The target is an HTH tetR-type domain-containing protein.

Target sequence: MRPSSRNLILDAAIRVTEREGITGLTLESAAEEAGVTKGGLMYHFRTREELLLAIQRHLTGAWEERLAAELGKPLGEASARETTAAYARVGTEAGASKADLAFMVESATHPELAQVWNDLMNRWTPPTRSAEAQDVDLFLARLAVDGLWLYEATSGVPAPGPVREALRQRLMALTEAEDTDAT

Starting binder sequence: SLPEEAERIIRAILRLARRIAEEIRRRARGRGDEEDGLILTLIIFGLAYALIQAIISYVEEEERRRR

Structure prediction before any mutation:
């Protein structure tokens, strides 16, 4: 399917956010980056608030597409182990996105942005249900994946490749622990 | 306001996390324990991430209640 003008504008707005931070993102700067007029952009997004929400949905949609591809089955048929493994693999394969960090901070003052992200995370990283070793391992895997993401996003320096790969292997081992359910 | 206070707290958490990461890297570089220093850093950052998300969720819930 060809990218729509809407998606081209969203990708451009993400580039502006990555380069200039969220304060540099306006209807004007997004239109300039996309190579369209402000009026052309406003056909799709009438306000900055509408643009922000659309970007957040676009970012979370991209995350979910990658998670679904890694999982390889409908989410409703997946165990917590399988969803956490997908989360860990996707989270350790890509470098941190400065746009994701910018939108996380912006969510503090825009609750609708928070809701979009929280809905995704509630589907893919459900709360730990017990102190069983398997559930603790899954919690630790999620903690470390989130930590890697935040570390890279805030430091601007990727983890060294060999260390990052060693970390990935250890995190995947946590999600691959044998199922110890008594049933 | 609550959203503005939450944003200030989140930014403070991020500033603290950066300082801790810089110090861990400095100490690890001097000791040659780069992998162990990174693991500790990731745990600290994972806790910071969890705290930030909890703050954001709290604000989101409180704003919903004010309706």
């Amino acid at each position: 399917m060809r990218p729509s003008s809407r998606n081209l504008i969203l990708d451009a707005a993400i580039r502006v956010t990555e380069r200039e931070g969220i304060t540099g993102l306006t209807l004007e700067s997004a239109a300039e980056e996309a190579g369209v007029t402000k009026g052309g952009l406003m056909y799709h997004f009438r306000t900055r608030e509408e643009l922000l929400l659309a970007i957040q949905r676009h970012l979370t949609g991209a995350w979910e597409e990658r998670l679904a591809a890694e999982l390889g089955k409908p989410l409703g048929e997946a165990s917590a182990r399988e969803t956490t493994a997908a989360y860990a693999r996707v989270g350790t394969e890509a470098g941190a996105s400065k746009a994701d960090l910018a939108f996380m901070v912006e969510s503090a003052t825009h609750p609708e942005l928070a809701q979009v992200w929280n809905d995704l995370m509630n589907r893919w990283t459900p709360p730990t249900r017990s102190a069983e070793a398997q559930d603790v391992d899954l919690f630790l895997a999620r903690l470390a994946v989130d930590g890697l993401w935040l570390y890279e996003a805030t430091s601007g320096v990727p983890a060294p490749g060999p260390v990052r790969e060693a970390l990935r292997q250890r995190l995947m081992a946590l999600t691959e622990a044998e199922d110890t359910d008594a049933t | 306001s609550l959203p503005e206070e939450a944003e200030r707290i989140i930014r403070a958490i991020l500033r603290l996390a950066r300082r801790i990461a810089e110090e861990i890297r400095r100490r690890a570089r001097g000791r040659g324990d780069e992998e162990d220093g990174l693991i500790l850093t990731l745990i600290i950052f994972g806790l910071a991430y969890a705290l930030i998300q909890a703050i954001i969720s709290y604000v989101e819930e409180e704003e919903r209640r004010r309706r």

All structures here are predicted, and every verdict on binding was computed from their interfaces rather than measured.

## Mutant 1: Ile39Lys

Ile39, in the binder's second helix, only grazed the target's Arg170. With lysine in its place, the mutant ranked far worse than the starting design. The model could not place it reliably on the target. Repulsion between lysine and Arg170 is a plausible cause.

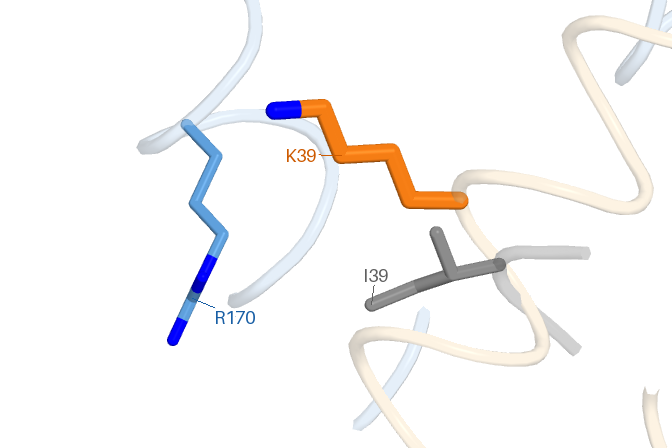
Ile39Lys beside the target's Arg170, with the old side chain in gray, the new one in orange and the target in blue. Here and below, any dashes link polar atoms that lie close in one sampled model; the text goes by what most predictions agree on, which may be fewer bonds.

## Mutant 2: Pro3Gln, Leu42Ala, Phe45His, Ser57Gly

Binder Leu42 lay against the target's Leu148, Tyr151 and Leu167, and Phe45 against its Gly147, Leu150 and Tyr151. Pro3 met target Thr109, while Ser57 brushed Asn118. The mutant came out far behind in the prediction, with no dependable binding geometry. Shrinking Leu42 and making Phe45 more polar probably eroded a hydrophobic patch, although the four effects could not be separated.

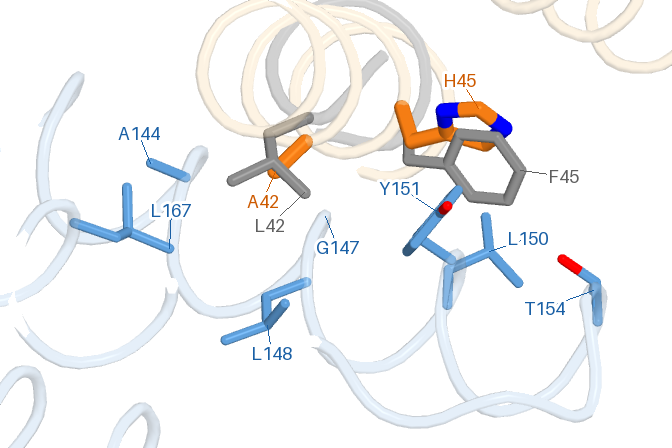
Phe45His and Leu42Ala among target residues including Gly147, Leu148, Leu150, Tyr151 and Leu167.

## Mutant 3: Glu7Arg, Glu35Ile, Gly46Trp, Ser57Tyr

Binder Glu7 rested on the target's Thr109. The others made glancing contacts with the target: Glu35 with Ala166, Gly46 with Leu143 and Gly147, and Ser57 with Asn118. The set was predicted to be strongly deleterious, and no convincing complex emerged. One suspect is tryptophan, which may not fit where glycine let the helices approach closely.

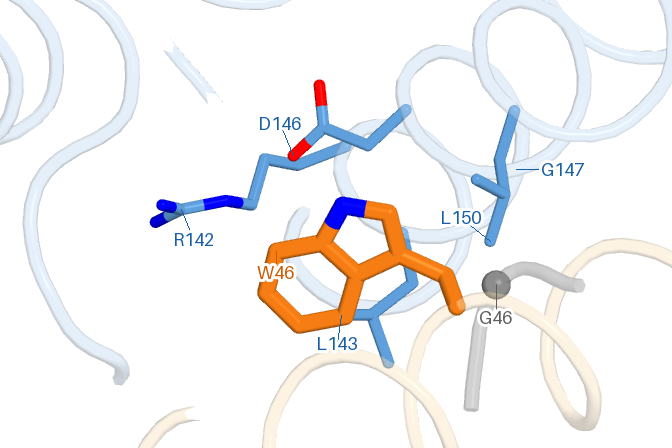
Gly46Trp with the target's Arg142, Leu143, Asp146, Gly147 and Leu150.

## Mutant 4: Ile52Phe, Ile56Arg

Both binder isoleucines touched the target's Met104, and Ile56 also reached its Ser107, Ala108 and Ala114. By the model, the double mutant was much less likely to bind. Its position on the target was uncertain, but this largely nonpolar surface may suit compact aliphatic groups better than a bulky ring or a long, charged chain.

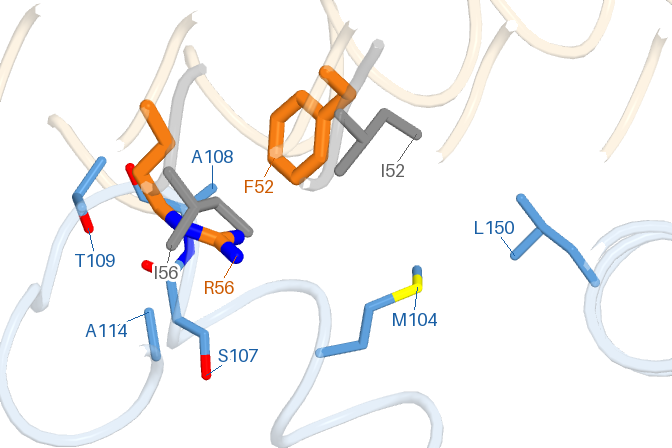
Ile56Arg and Ile52Phe near target residues including Met104, Ser107, Ala108 and Ala114.

## Mutant 5: Leu14Phe, Ala21Ile, Phe45Ile, Gly46Met

Binder Leu14 and Phe45 shared the target's Leu150, with Phe45 also covering Gly147 and Tyr151. Gly46 skimmed target Leu143 and Gly147, and Ala21 had no consistent partner. This combination ranked far worse and could not be positioned with confidence. All the new residues were hydrophobic, which suggests that the fault lay in shape, perhaps crowding at position 46 or loss of the ring at 45.

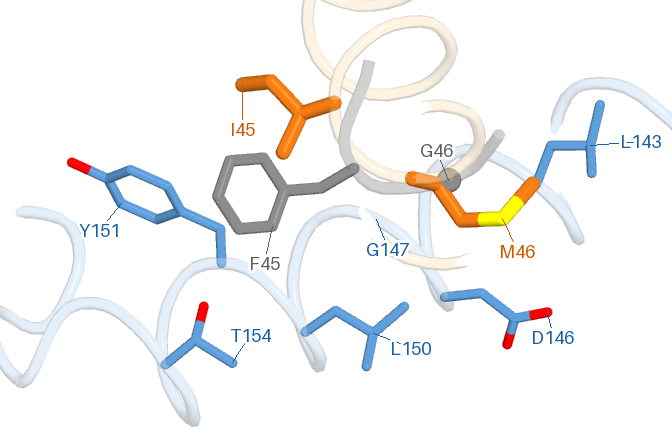
Phe45Ile and Gly46Met with target residues including Leu143, Gly147, Leu150 and Tyr151.

## Mutant 6: Phe45Ser

This mutation removed the binder ring that spanned the target's Gly147, Leu150 and Tyr151. It came out behind the starting design in the prediction. Serine still met Gly147 and Tyr151 but lost Leu150, suggesting that the ring's nonpolar reach mattered. Elsewhere, binder Arg25 gained contact with target Tyr151, and binder Glu7 came near the like-charged target Glu106.

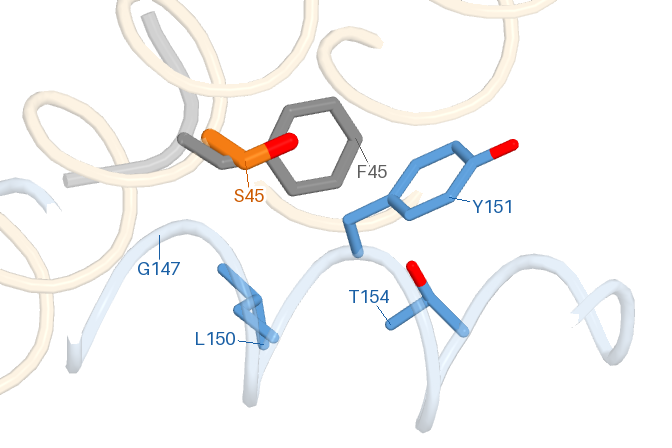
Phe45Ser opposite the target's Gly147, Leu150, Tyr151 and Thr154.

## Mutant 7: Arg18His, Thr41Ser

Arg18, in the binder's first helix, leaned on the target's Thr154 and hydrogen-bonded to its backbone, while binder Thr41 touched target Tyr151. The pair of mutations was predicted to be deleterious. Histidine still hydrogen-bonded to Thr154 and also reached target Ser155, whereas serine held no lasting contact. Losing threonine's methyl group beside Tyr151 may have been the cost, though neither mutation was tried alone.

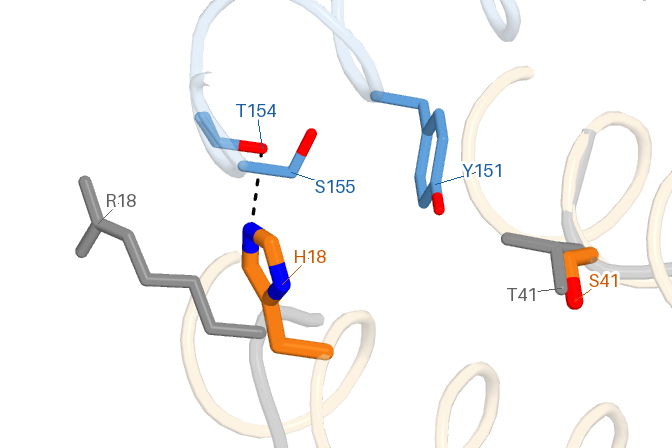
Arg18His and Thr41Ser with the target's Tyr151, Thr154 and Ser155.

## Mutant 8: Leu14Gln, Leu47Ala

Each of these binder leucines met a target leucine: Leu14 touched Leu150, and Leu47 touched Leu143. The mutant ranked far worse, leaving no trustworthy pose to inspect. Making one side chain polar and truncating the other probably weakened hydrophobic contact from both helices at once.

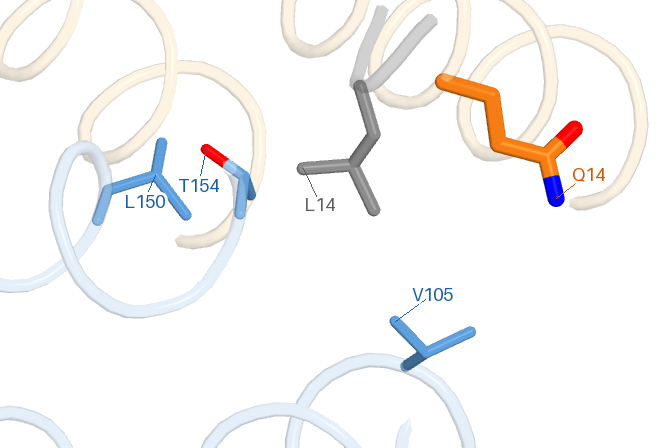
Leu14Gln, laid onto the earlier design's pose, with the target's Val105, Leu150 and Thr154.

## Mutant 9: Pro3Glu, Glu34Pro, Thr41Ile, Phe45Tyr

Binder Pro3 touched target Thr109, Thr41 touched Tyr151, and Phe45 covered the target's Gly147, Leu150 and Tyr151. Binder Glu34 had no regular partner. The model judged this mutant less likely to bind, so the starting design remained the best design so far. The new residues kept the same partners, and binder Glu7 added target Val105, so the contacts did not explain the decline. Proline may have disturbed the second helix.

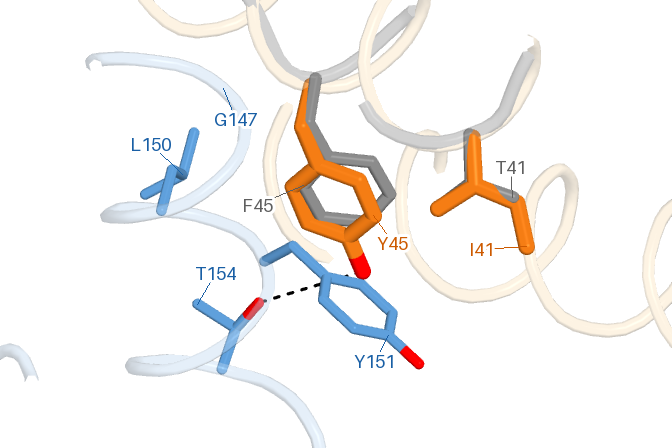
Phe45Tyr and Thr41Ile beside the target's Gly147, Leu150, Tyr151 and Thr154.

## Mutant 10: Leu38Phe, Phe45Tyr

Binder Leu38 touched the target's Val163, while Phe45 lay across its Gly147, Leu150 and Tyr151. The mutant came out ahead in the prediction and became the best design so far. Tyr45 preserved the old ring's contacts, and Phe38 reached target Tyr151 and Ala159 as well as Val163. That wider coverage is a likely explanation, although a contribution from tyrosine could not be excluded.

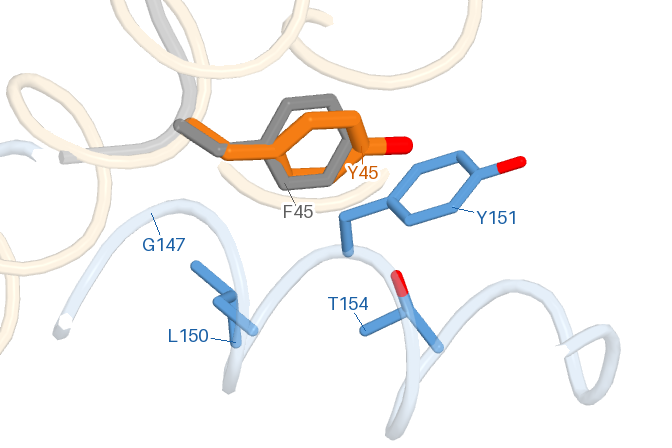
Phe45Tyr with the target's Gly147, Leu150, Tyr151 and Thr154.

## Mutant 11: Ile39Asp, Ala48Tyr

Binder Ile39 and Ala48 made only marginal contact with the target's Arg170 and Leu150, respectively. Their replacement was predicted to be highly deleterious, and the model found no reliable arrangement. Aspartate might have been expected to pair with Arg170, yet mutants with either charge at position 39 had now fared badly. The site may prefer a nonpolar residue, or tyrosine may have been too large at 48.

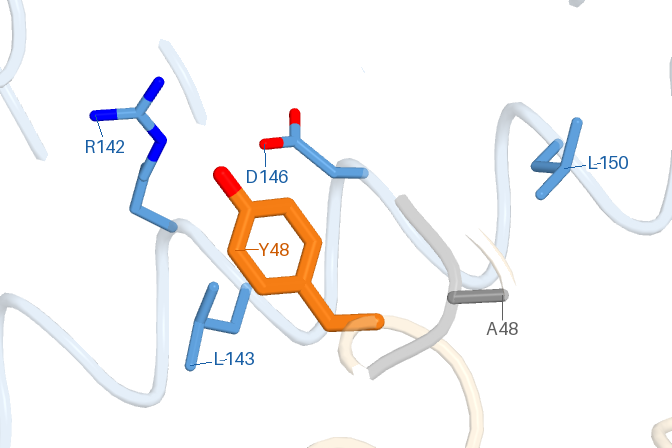
Ala48Tyr with the target's Arg142, Leu143, Asp146 and Leu150.

## Mutant 12: Leu42Val

In the best design so far, binder Leu42 sat against the target's Leu148 and Leu167. The valine mutant ranked better and was carried forward. Val42 retained both partners and added target Ala144 and Gly147, while binder Ile43 gained target Leu143. A shorter but still branched side chain probably let the helix settle closer.

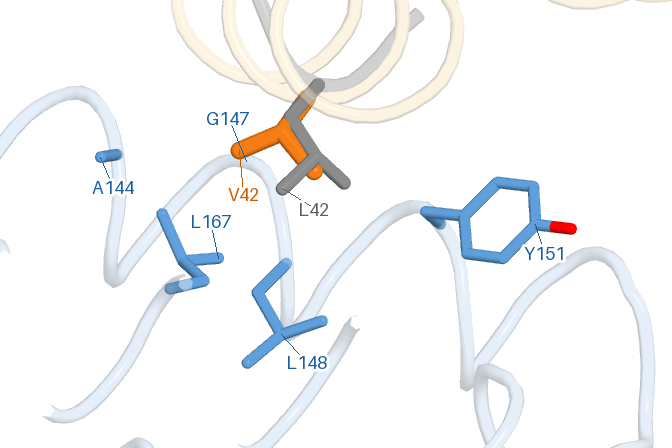
Leu42Val among the target's Ala144, Gly147, Leu148, Tyr151 and Leu167.

## Mutant 13: Pro3Ala, Phe38Glu, Val42Leu, Tyr45Asp

Binder Phe38 now touched the target's Tyr151, Ala159, Val163 and Leu167. Val42 and Tyr45 covered the adjoining surface around target Gly147, and Pro3 met target Thr109. The mutant fell far behind in the prediction, without a credible bound structure. Leucine at 42 had been compatible with a modelled complex before, so the likelier cause was replacing two aromatic rings with carboxylates against a hydrophobic surface.

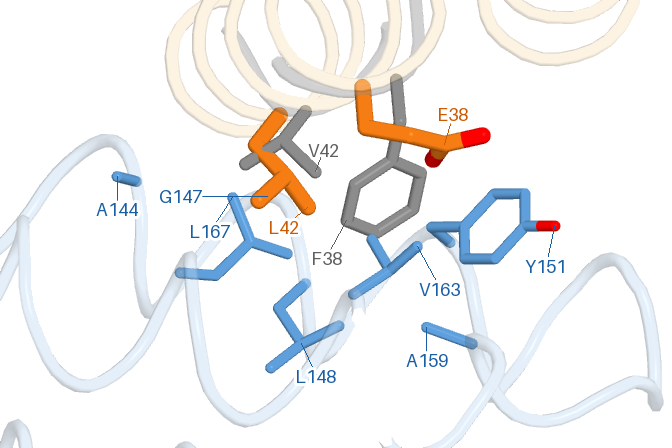
Val42Leu and Phe38Glu with target residues including Leu148, Tyr151, Ala159, Val163 and Leu167.

## Mutant 14: Glu7Lys, Leu14Ile, Gly30Glu, Leu47Ile

Binder Glu7, Leu14 and Leu47 touched the target's Thr109, Leu150 and Leu143, respectively, while Gly30 had no stable contact. By the model, the mutant was more likely to bind, and all four mutations were kept.

Lys7 formed a salt bridge with target Glu106, hydrogen-bonded to Thr109 and touched Val105. Ile14 shifted to target Thr154, Ile47 only brushed Leu143, and Glu30 remained unengaged. Elsewhere, binder Glu35 met target Ala166, Asp36 formed a salt bridge with target Arg170, and Tyr49 hydrogen-bonded to target Trp117, while Glu63 lost target Pro111. Charge reversal beside Glu106 is an appealing explanation, but it was never isolated, and arginine at 7 had not rescued mutant 3.

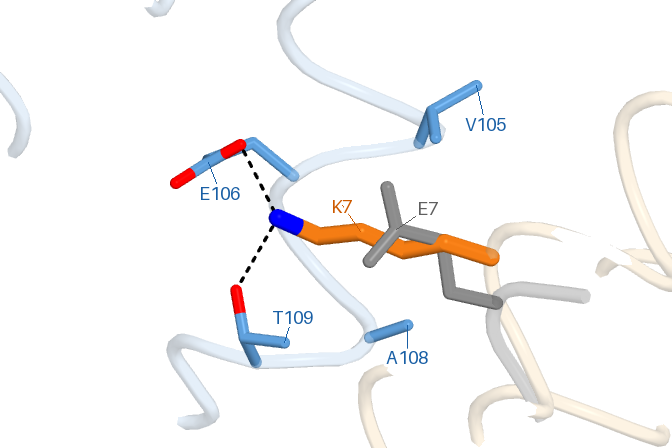
Glu7Lys with the target's Val105, Glu106, Ala108 and Thr109.

## Mutant 15: Val59Leu

Binder Val59 just reached the target's Ala108. The mutation was predicted to be about neutral and was not kept. Leucine made fuller contact with Ala108, and binder Glu60 gained a hydrogen bond to target Asn118. Such additions at the rim of the interface may be too exposed to contribute much.

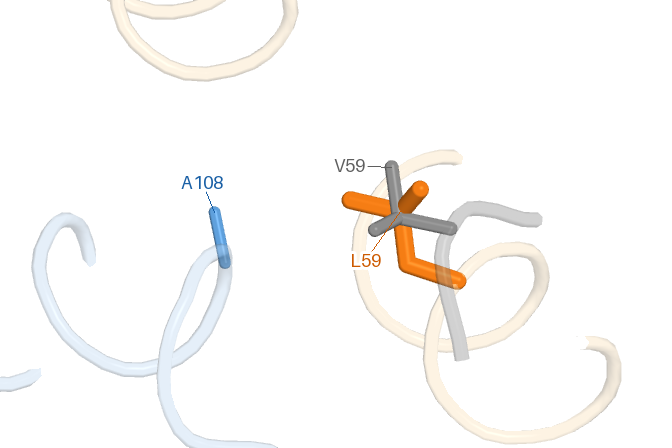
Val59Leu beside the target's Ala108.

## The resulting design

Mutant 14 was the best overall, ranking far better than the start, with a confidently predicted interface. It carried Glu7Lys, Leu14Ile, Gly30Glu, Leu38Phe, Leu42Val, Phe45Tyr and Leu47Ile.

Final binder sequence: SLPEEAKRIIRAIIRLARRIAEEIRRRARERGDEEDGFILTVIIYGIAYALIQAIISYVEEEERRRR

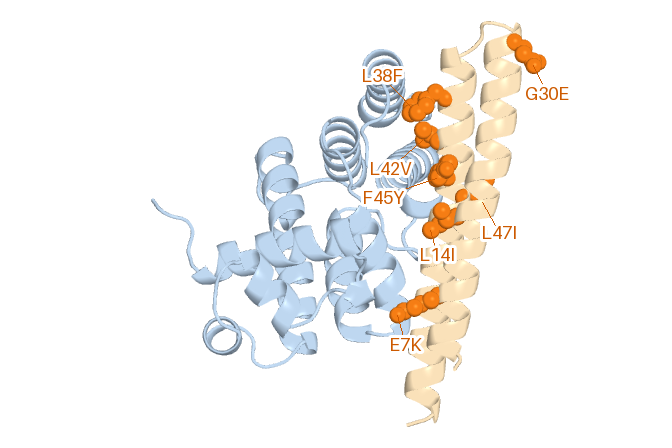
The final complex, with the target in pale blue, the binder in pale orange and side chains that differ from the start as orange spheres.

The predictions favor a closely fitted hydrophobic face on the binder's second helix. It has an aromatic ring at 38 against target Tyr151 and Val163, a compact valine at 42 against Leu148 and Leu167, and another ring at 45 across Gly147, Leu150 and Tyr151. Single mutations support the choices at 42 and 45 most directly. The binder's unchanged Ile39, Thr41, Tyr49, Ile52 and Ile56 extend this face from target Arg170 to Met104. Around it, the favored design pairs opposite charges: binder Lys7 with target Glu106, and binder Asp36 with target Arg170.

The predictions disfavor lysine at binder position 39 and serine at 45. On the weaker evidence of combined mutations, they also argue against charges at 38, 45 or 56, bulky residues at 46, 48 or 52, and giving up the branched nonpolar side chains at 14, 42 or 47.